# Mutating a nanobody against a Streptomyces SRPBCC domain-containing protein

Target sequence, possibly one domain of the protein: MAREFEVRRDQDLPATPEQVWDAVATGAGNLGWLYPMEVEPRVGGKATRGDSTVVAWEPPHHFAVRATQDGGFSNTLTYRIESADGGASHLRMGIHWVHTGVVDDTWNWETKTDAAEKHVDFYQHSLAGYLSHFAGRPAVYVKAGRDECTDDPADFAALRR

Starting nanobody, numbered sequentially along the chain: QVQLQESGGGLVQAGGSLRLSCAASGGTVSDYDMAWFRQAPGKAREFAAGIYSRGGILDYEDSVKGRFTISRDNAKNTMYLQMNSLKPEDTAVYYCAAKRPRPPFTFLTPESLKYWGKGTQVTVSS

Predicted starting complex, target first:
Amino acid sequence: MAREFEVRRDQDLPATPEQVWDAVATGAGNLGWLYPMEVEPRVGGKATRGDSTVVAWEPPHHFAVRATQDGGFSNTLTYRIESADGGASHLRMGIHWVHTGVVDDTWNWETKTDAAEKHVDFYQHSLAGYLSHFAGRPAVYVKAGRDECTDDPADFAALRR
Amino acid sequence: QVQLQESGGGLVQAGGSLRLSCAASGGTVSDYDMAWFRQAPGKAREFAAGIYSRGGILDYEDSVKGRFTISRDNAKNTMYLQMNSLKPEDTAVYYCAAKRPRPPFTFLTPESLKYWGKGTQVTVSS
């Protein structure tokens, strides 16, 4: 049984590093493609109602948040953003699970790694769809209403198979 | 605050089927990561099946894969567990549970799930 595992995905995005940063590292941005998020913009800041902690804050290149669970689990979601040609970006997105405690016998790591991979795939698809439709358009925030945006497959094509 | 109420439990012969329902009030099922847990006599509660709020992501315990199907009906604000090919070892109290999603995601564990129903008994006779 692994005491840690990682899922990493690379993608090229048709958006500047600053646009990618605004999507991943702000509450307003996250609402457009993922979950509602509150974030204090500094290392050690609280995120997501204080359930998570900011562990990297280097705009516009490096953002990471860490959540912990009882039993010695932690999960770090990391975004590393680099400039690419033509005003584009290269994004490295990943999660890193670490376990330092005792797992109970009902824990199934194979099932959990599958769910984790699917989450990072979903994050990657959703973000790419969002940035492809809304890059450079301030109207992203006027499509407000998370439920309306979330329920419209055309606005979040990456949420569909 | 979301409140959850299970129904659909009962006595069934081995090989039979049941569908459990988890009706939600005070919140919308599509806003939550949700799961079914079960607790057999003398054992700890264990994960059976889960559905994450976004991305069409499902998670099944190996012992129920192919036999159980988790789903949601947003119009009825209800999560379901369709249980087919039931076995005596599926006998348990089944609980539905929910948590709000967040970045980074958390797995569907008893510690991460904040809202729980009271449970419904499923008994599978041999």
């Amino acid at each position: 049984m692994a005491r840690e595992f990682e899922v990493r995905r690379d993608q090229d995005l048709p958006a500047t590093p600053e646009q990618v940063w605004d999507a991943v590292a702000t509450g307003a941005g996250n609402l457009g493609w993922l979950y509602p998020m509150e974030v204090e913009p500094r290392v050690g800041g609280k995120a997501t109602r204080g359930d998570s902690t900011v562990v990297a804050w280097e705009p516009p290149h490096h953002f990471a948040v860490r959540a912990t669970q009882d039993g010695g689990f932690s999960n770090t979601l990391t975004y590393r953003i680099e400039s690419a040609d033509g005003g584009a970006s290269h994004l490295r997105m990943g999660i890193h699970w670490v376990h330092t405690g005792v797992v109970d016998d009902t824990w199934n790591w194979e099932t959990k790694t599958d769910a984790a991979e699917k989450h990072v795939d979903f994050y990657q698809h959703s973000l790419a769809g969002y940035l492809s439709h809304f890059a450079g358009r301030p109207a992203v925030y006027v499509k407000a209403g998370r439920d309306e945006c979330t329920d419209d497959p055309a606005d979040f094509a990456a949420l569909r198979r | 605050q979301v409140q959850l109420q299970e129904s659909g439990g009962g006595l069934v012969q081995a090989g039979g089927s049941l569908r459990l329902s988890c009706a939600a009030s005070g919140g919308t099922v599509s806003d939550y990561d949700m799961a079914w847990f079960r607790q057999a006599p003398g054992k700890a509660r264990e994960f059976a099946a889960g559905i994450y709020s976004r991305g069409g992501i499902l998670d099944y315990e190996d012992s129920v894969k192919g036999r159980f199907t988790i789903s949601r009906d947003n119009a009825k604000n209800t999560m379901y567990l369709q249980m087919n090919s039931l076995k005596p070892e599926d006998t348990a109290v089944y609980y539905c549970a929910a948590k709000r999603p967040r970045p980074p995601f958390t797995f569907l564990t008893p510690e991460s799930l904040k809202y729980w129903g009271k449970g419904t008994q499923v008994t599978v006779s041999s």

All structures and binding effects here are computed, and only experiments could confirm them.

1. What do R54I and F105L do to the starting nanobody? R54, in CDR2, rests against target Y35 and F122. F105, in CDR3, touches target I95, W97, A116 and H119, and its backbone hydrogen-bonds to N75. The predicted effect is negative, so the starting design remains the current lead. I54 keeps the arginine's partners, but L105 loses target I95 and W97, and hydrogen bonds to target N108 and Q69 disappear. Leucine may underfill the ring's space, though the two mutations are not separated.

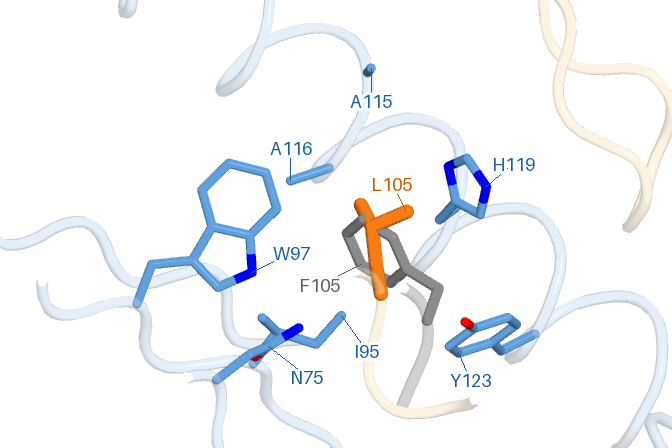
F105L is shown with the old side chain in gray, the new one in orange, and target residues including I95, W97 and H119 in blue. Here and below, any dashes link polar atoms that lie close in one sampled model; the discussion ignores those that don't recur across predictions.

2. How do R54N, L58K and S112H fare together? R54 touches target Y35 and F122, L58 in CDR2 has no lasting contact, and S112 in CDR3 grazes target Q69. Their predicted effect is strongly negative. N54 hydrogen-bonds to target Y35 and H112 to target Q69, but the nanobody shifts and its T109 loses its own bond to that glutamine. The new polar contacts apparently fail to pay for the rearrangement.

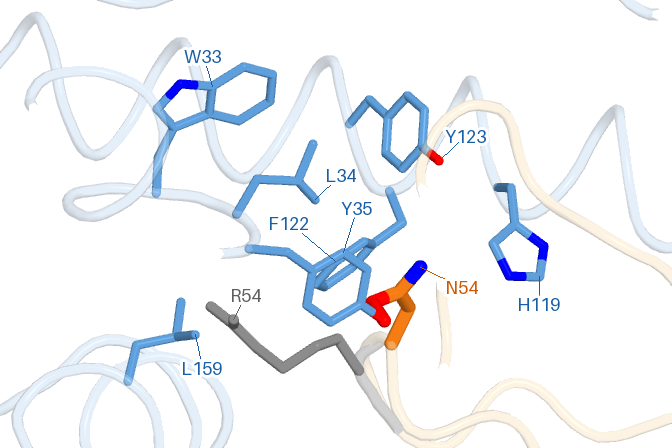
R54N is shown with target Y35, H119 and F122.

3. What about R54T with G55D? Beside R54 and its aromatic partners, G55 only brushes target F122. The predicted effect is strongly negative here too. T54 meets target L34 and Y35 but leaves F122, while D55 touches target F122 and hydrogen-bonds to H119. Polar groups may give up too much contact with water against this aromatic patch.

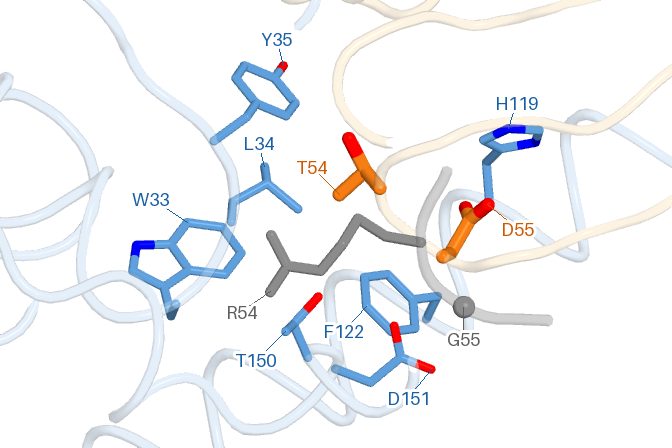
R54T and G55D appear with target L34, Y35, H119 and F122.

4. What follows from R102N, P103E and F107V, all in CDR3? R102 touches target T48 and forms a salt bridge with D51, P103 lies against target Y35 and M37, and F107 meets target W97, W107, K112 and A116. The trio has a negative predicted effect. In a shifted pose, N102 and E103 make backbone hydrogen bonds to target Y35, and E103 bonds to target S52. However, the salt bridge is gone, V107 trades target A116 for F73, and binder P104 leaves target V65 and A67. Poorer nonpolar packing may contribute.

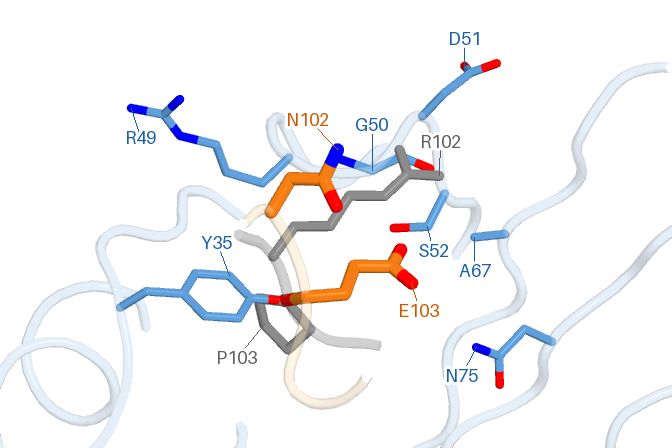
P103E and R102N are drawn with target Y35, G50, D51 and S52.

5. Do D31A and L58K matter? Neither D31, in CDR1, nor L58 is in steady contact with the target. The predicted effect is neutral, and the current lead stays. A31 still has no partner and K58 merely skims target K118, which suggests that L58K is not the main problem in step 2.

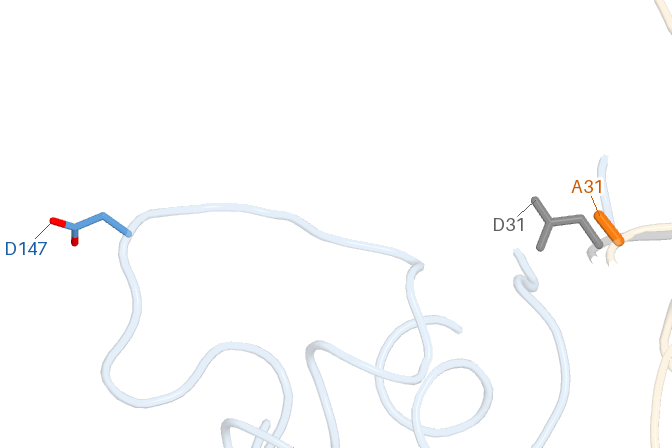
D31A is shown with target D147.

6. What happens with I57R, D59E and F105Y? In CDR2, I57 leans on target K118 and H119, and D59 forms a salt bridge with target K112. F105 occupies the pocket around target I95 and W97. The predicted effect is strongly negative. The variant cannot be placed reliably on the target, so no contacts explain the result or single out a mutation.

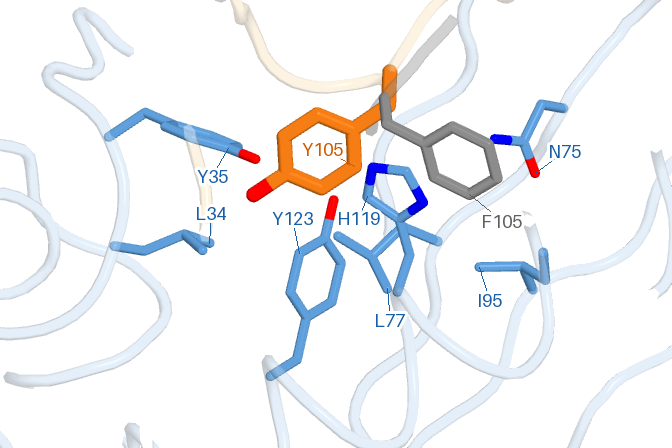
F105Y is overlaid on the earlier design's pose, with target N75, I95, H119 and Y123.

7. How does R54I do alongside R102Q? R54 contacts target Y35 and F122, while R102 touches target T48 and pairs with D51. The predicted effect is positive, and this variant becomes the current lead. The pose moves, I54 adds target Y123 to its partners, and Q102 hydrogen-bonds to the backbone of target G50. Isoleucine plausibly suits the aromatic patch, and the salt bridge seems dispensable, but either mutation could account for the gain.

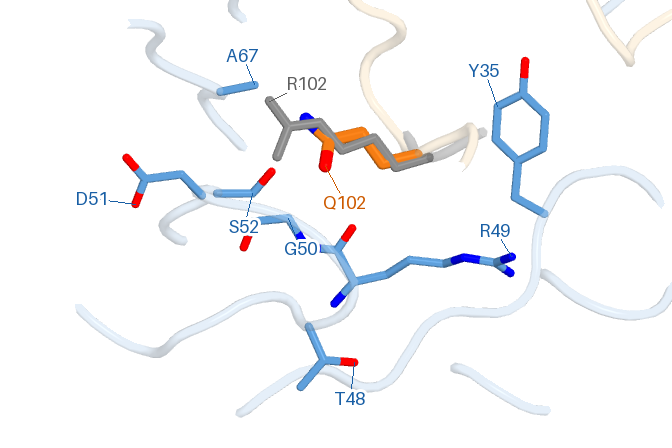
R102Q appears with target T48, G50 and D51.

8. What does R100K change? R100, in CDR3, lies against target R49, bringing positive charges together. The predicted effect is negligible, and the mutation is not kept. K100 still touches target R49, without the close approach of charges. Binder Q102 gains a hydrogen bond to target S52 while binder I54 loses target Y123, so small changes may cancel.

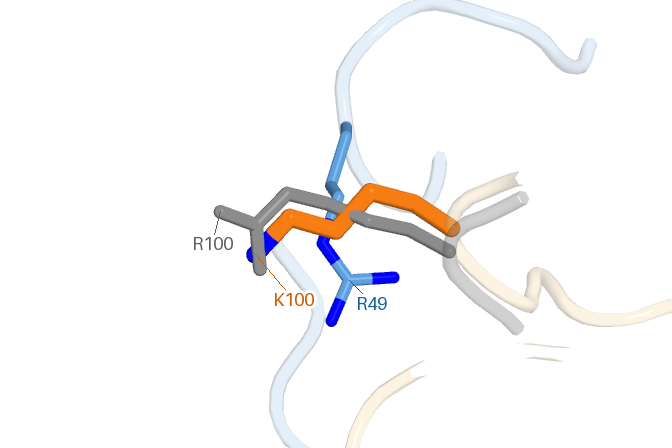
R100K is shown with target R49.

9. What comes of T109P? T109, in CDR3, sits against target W107. A strongly negative effect is predicted. P109 reaches target F73 as well as W107, but the pose shifts, and binder F105 loses its backbone bond to target N75 and its contact with A116. Although binder P104 takes over the bond, proline's constrained backbone probably distorts the loop.

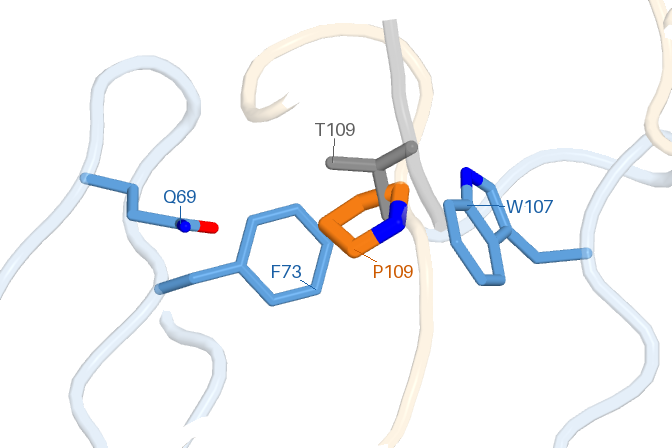
T109P is drawn with target Q69, F73 and W107.

10. How does the loop respond to P103G? In the current lead, P103 rests on target Y35. The predicted effect is positive, and P103G is carried forward. As the pose adjusts, the G103 backbone hydrogen-bonds to target S52 and binder Q102 bonds to the backbone of target T68, though some packing on target Y35 and Y123 is lost. Glycine's flexibility likely lets the loop settle against the target's strands.

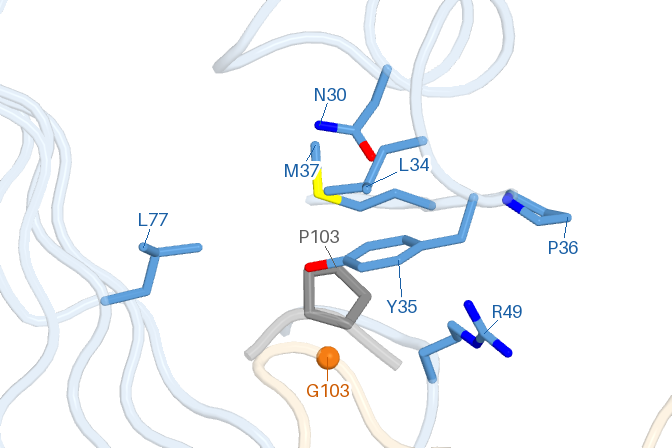
P103G appears with target L34, Y35, M37 and R49.

11. What does F105L do alone? F105 now touches target I95, A116, H119 and Y123, with its backbone bonded to N75. On its own, the mutation has a strongly negative predicted effect. L105 gains packing and a backbone bond with target W97 but no longer reaches I95 or Y123. As step 1 suggests, leucine seems a poor substitute for the ring while it sits in this pocket.

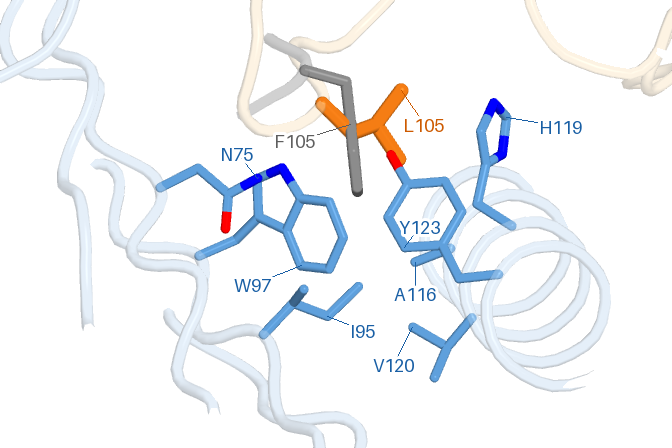
F105L is shown with target I95, W97, H119 and Y123.

12. What if G55P accompanies F105L? G55 lightly touches target F122, and F105 fills the pocket just described. The predicted effect is negative, though less so than in step 11, and the current lead stands. P55 makes no steady contact, but the nanobody repositions, bringing CDR2 against target A115 and moving L105 onto target V65, N75, T76 and L77. The proline may favor a pose that offers leucine another site.

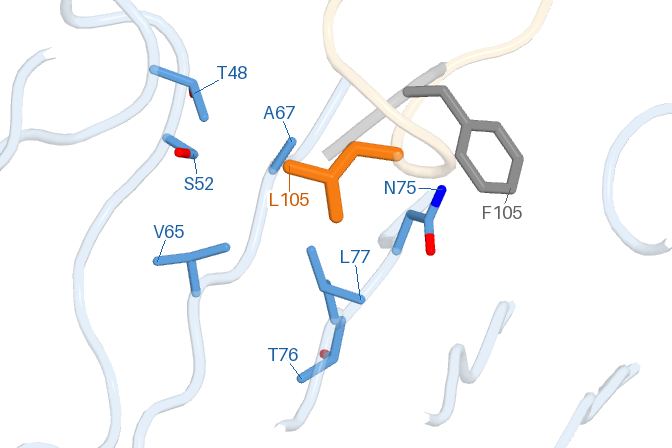
F105L is drawn with target V65, N75, T76 and L77.

13. And what of G55P, K99R and F105L together? G55 and F105 start as in step 12, and K99, in CDR3, just grazes target Q69. The predicted effect is positive, so all three enter the current lead. L105 lies on target R49, A67, N75 and T76, binder P104 occupies the former phenylalanine pocket, and binder I54 gains target H119 and Y123. Only K99R distinguishes this variant from the previous one, so it makes the difference in this combination. R99 has no steady target contact to explain why, and may instead influence the loop's shape.

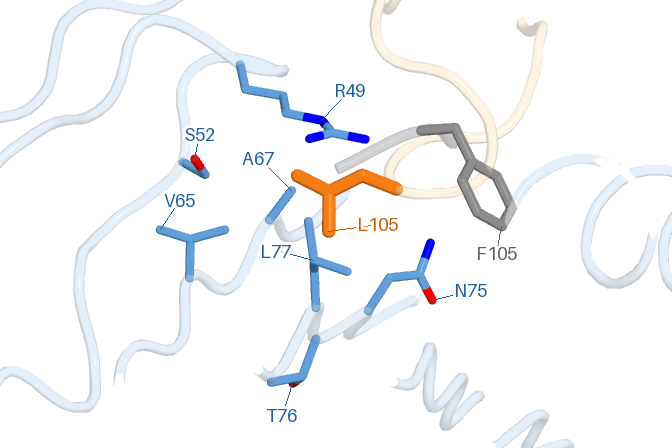
F105L appears with target R49, A67, N75 and T76.

14. What results from I54V and T109S? I54 contacts target Y35, H119, F122 and Y123, while T109 hydrogen-bonds to target Q69 and touches W107. The pair's predicted effect is negative. V54 loses target Y123, and S109 keeps the hydrogen bond but loses target W107. Each side chain is a carbon smaller, which probably loosens the fit.

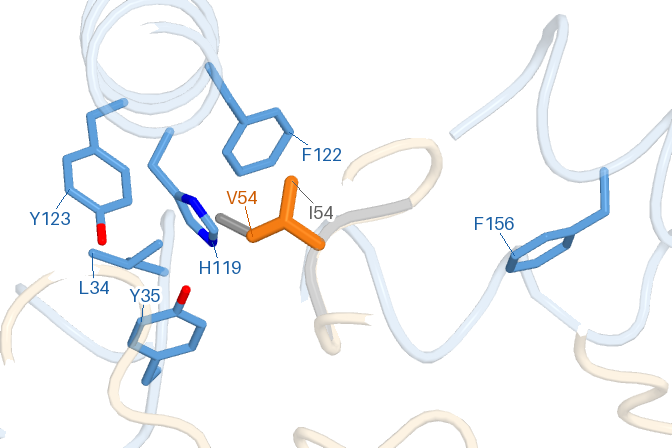
I54V is shown with target Y35, H119, F122 and Y123.

15. How do P101R and P104V affect CDR3? P101 touches target Y35, and P104 nestles against target I95, A116 and H119, with a backbone bond to W97. The effect is predicted to be strongly negative. R101 retains target Y35, and V104 adds a backbone bond to target N75 but leaves I95. Binder I54 also loses target Y35 and Y123, so one or both prolines may help hold the wider interface in place.

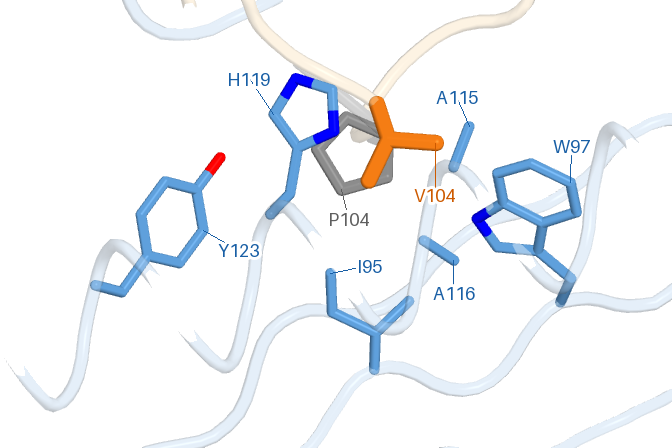
P104V is drawn with target I95, W97, A116 and H119.

16. What difference do D31K and S53T make? D31 has no stable partner, and S53, in CDR2, brushes target Y35 and R161. The predicted effect is about neutral, and neither is kept. K31 makes no steady contact and T53 only skims target Y35. Both positions seem peripheral, although binder I54 loses its contact with that tyrosine.

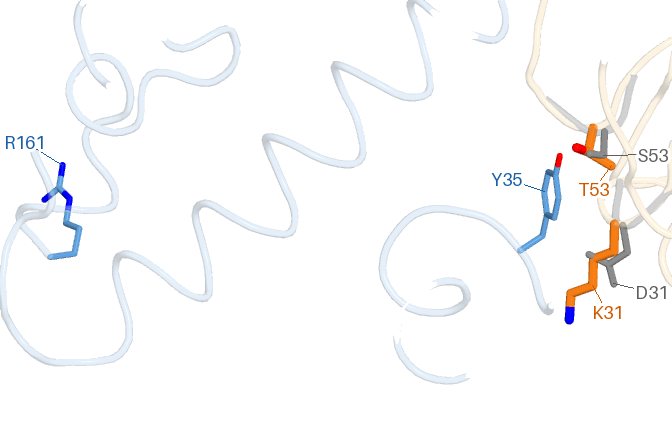
D31K and S53T appear with target Y35 and R161.

The best design is the one from step 13, carrying R54I, G55P, K99R, R102Q, P103G and F105L. Its predicted binding is far better than that of the starting nanobody, and its interface is modelled with confidence.

Final sequence: QVQLQESGGGLVQAGGSLRLSCAASGGTVSDYDMAWFRQAPGKAREFAAGIYSIPGILDYEDSVKGRFTISRDNAKNTMYLQMNSLKPEDTAVYYCAARRPQGPLTFLTPESLKYWGKGTQVTVSS

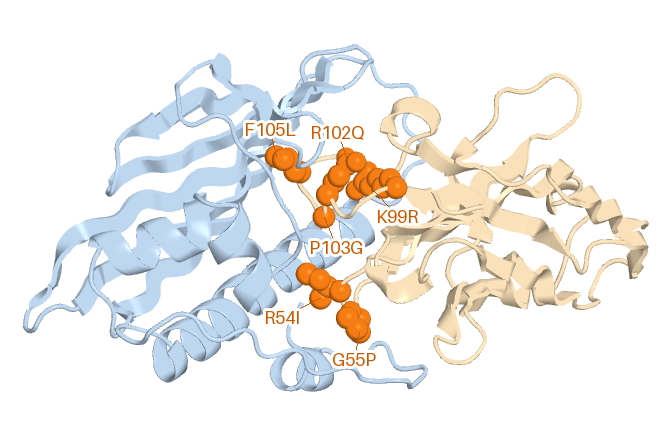
The final complex shows the target in pale blue, the binder in pale orange, and the side chains that differ from the start as orange spheres.

Against this target, the predictions favor nonpolar side chains on CDR2: I54 for the patch of target Y35, H119, F122 and Y123, and I57 along the helix at target A115, K118 and H119. Polar contacts flank them, with binder D59 pairing with target K112 and binder D62 bonding to target N108.

In CDR3, they favor a flexible glycine at 103, prolines at 101 and 104, an aromatic ring at 107 among target F73, W97 and W107, and a threonine at 109 that both bonds to target Q69 and touches W107. Binder position 105 needs a hydrophobic side chain and a backbone bond to target N75. Phenylalanine suits the pocket at target I95, while leucine is favored only together with P55 and R99, where it lies on the target's strands.

The predictions argue against proline at binder position 109 and against F105L alone. Less certainly, because these mutations come in groups, they also disfavor small or polar replacements for I54 and the loss of P101 and P104.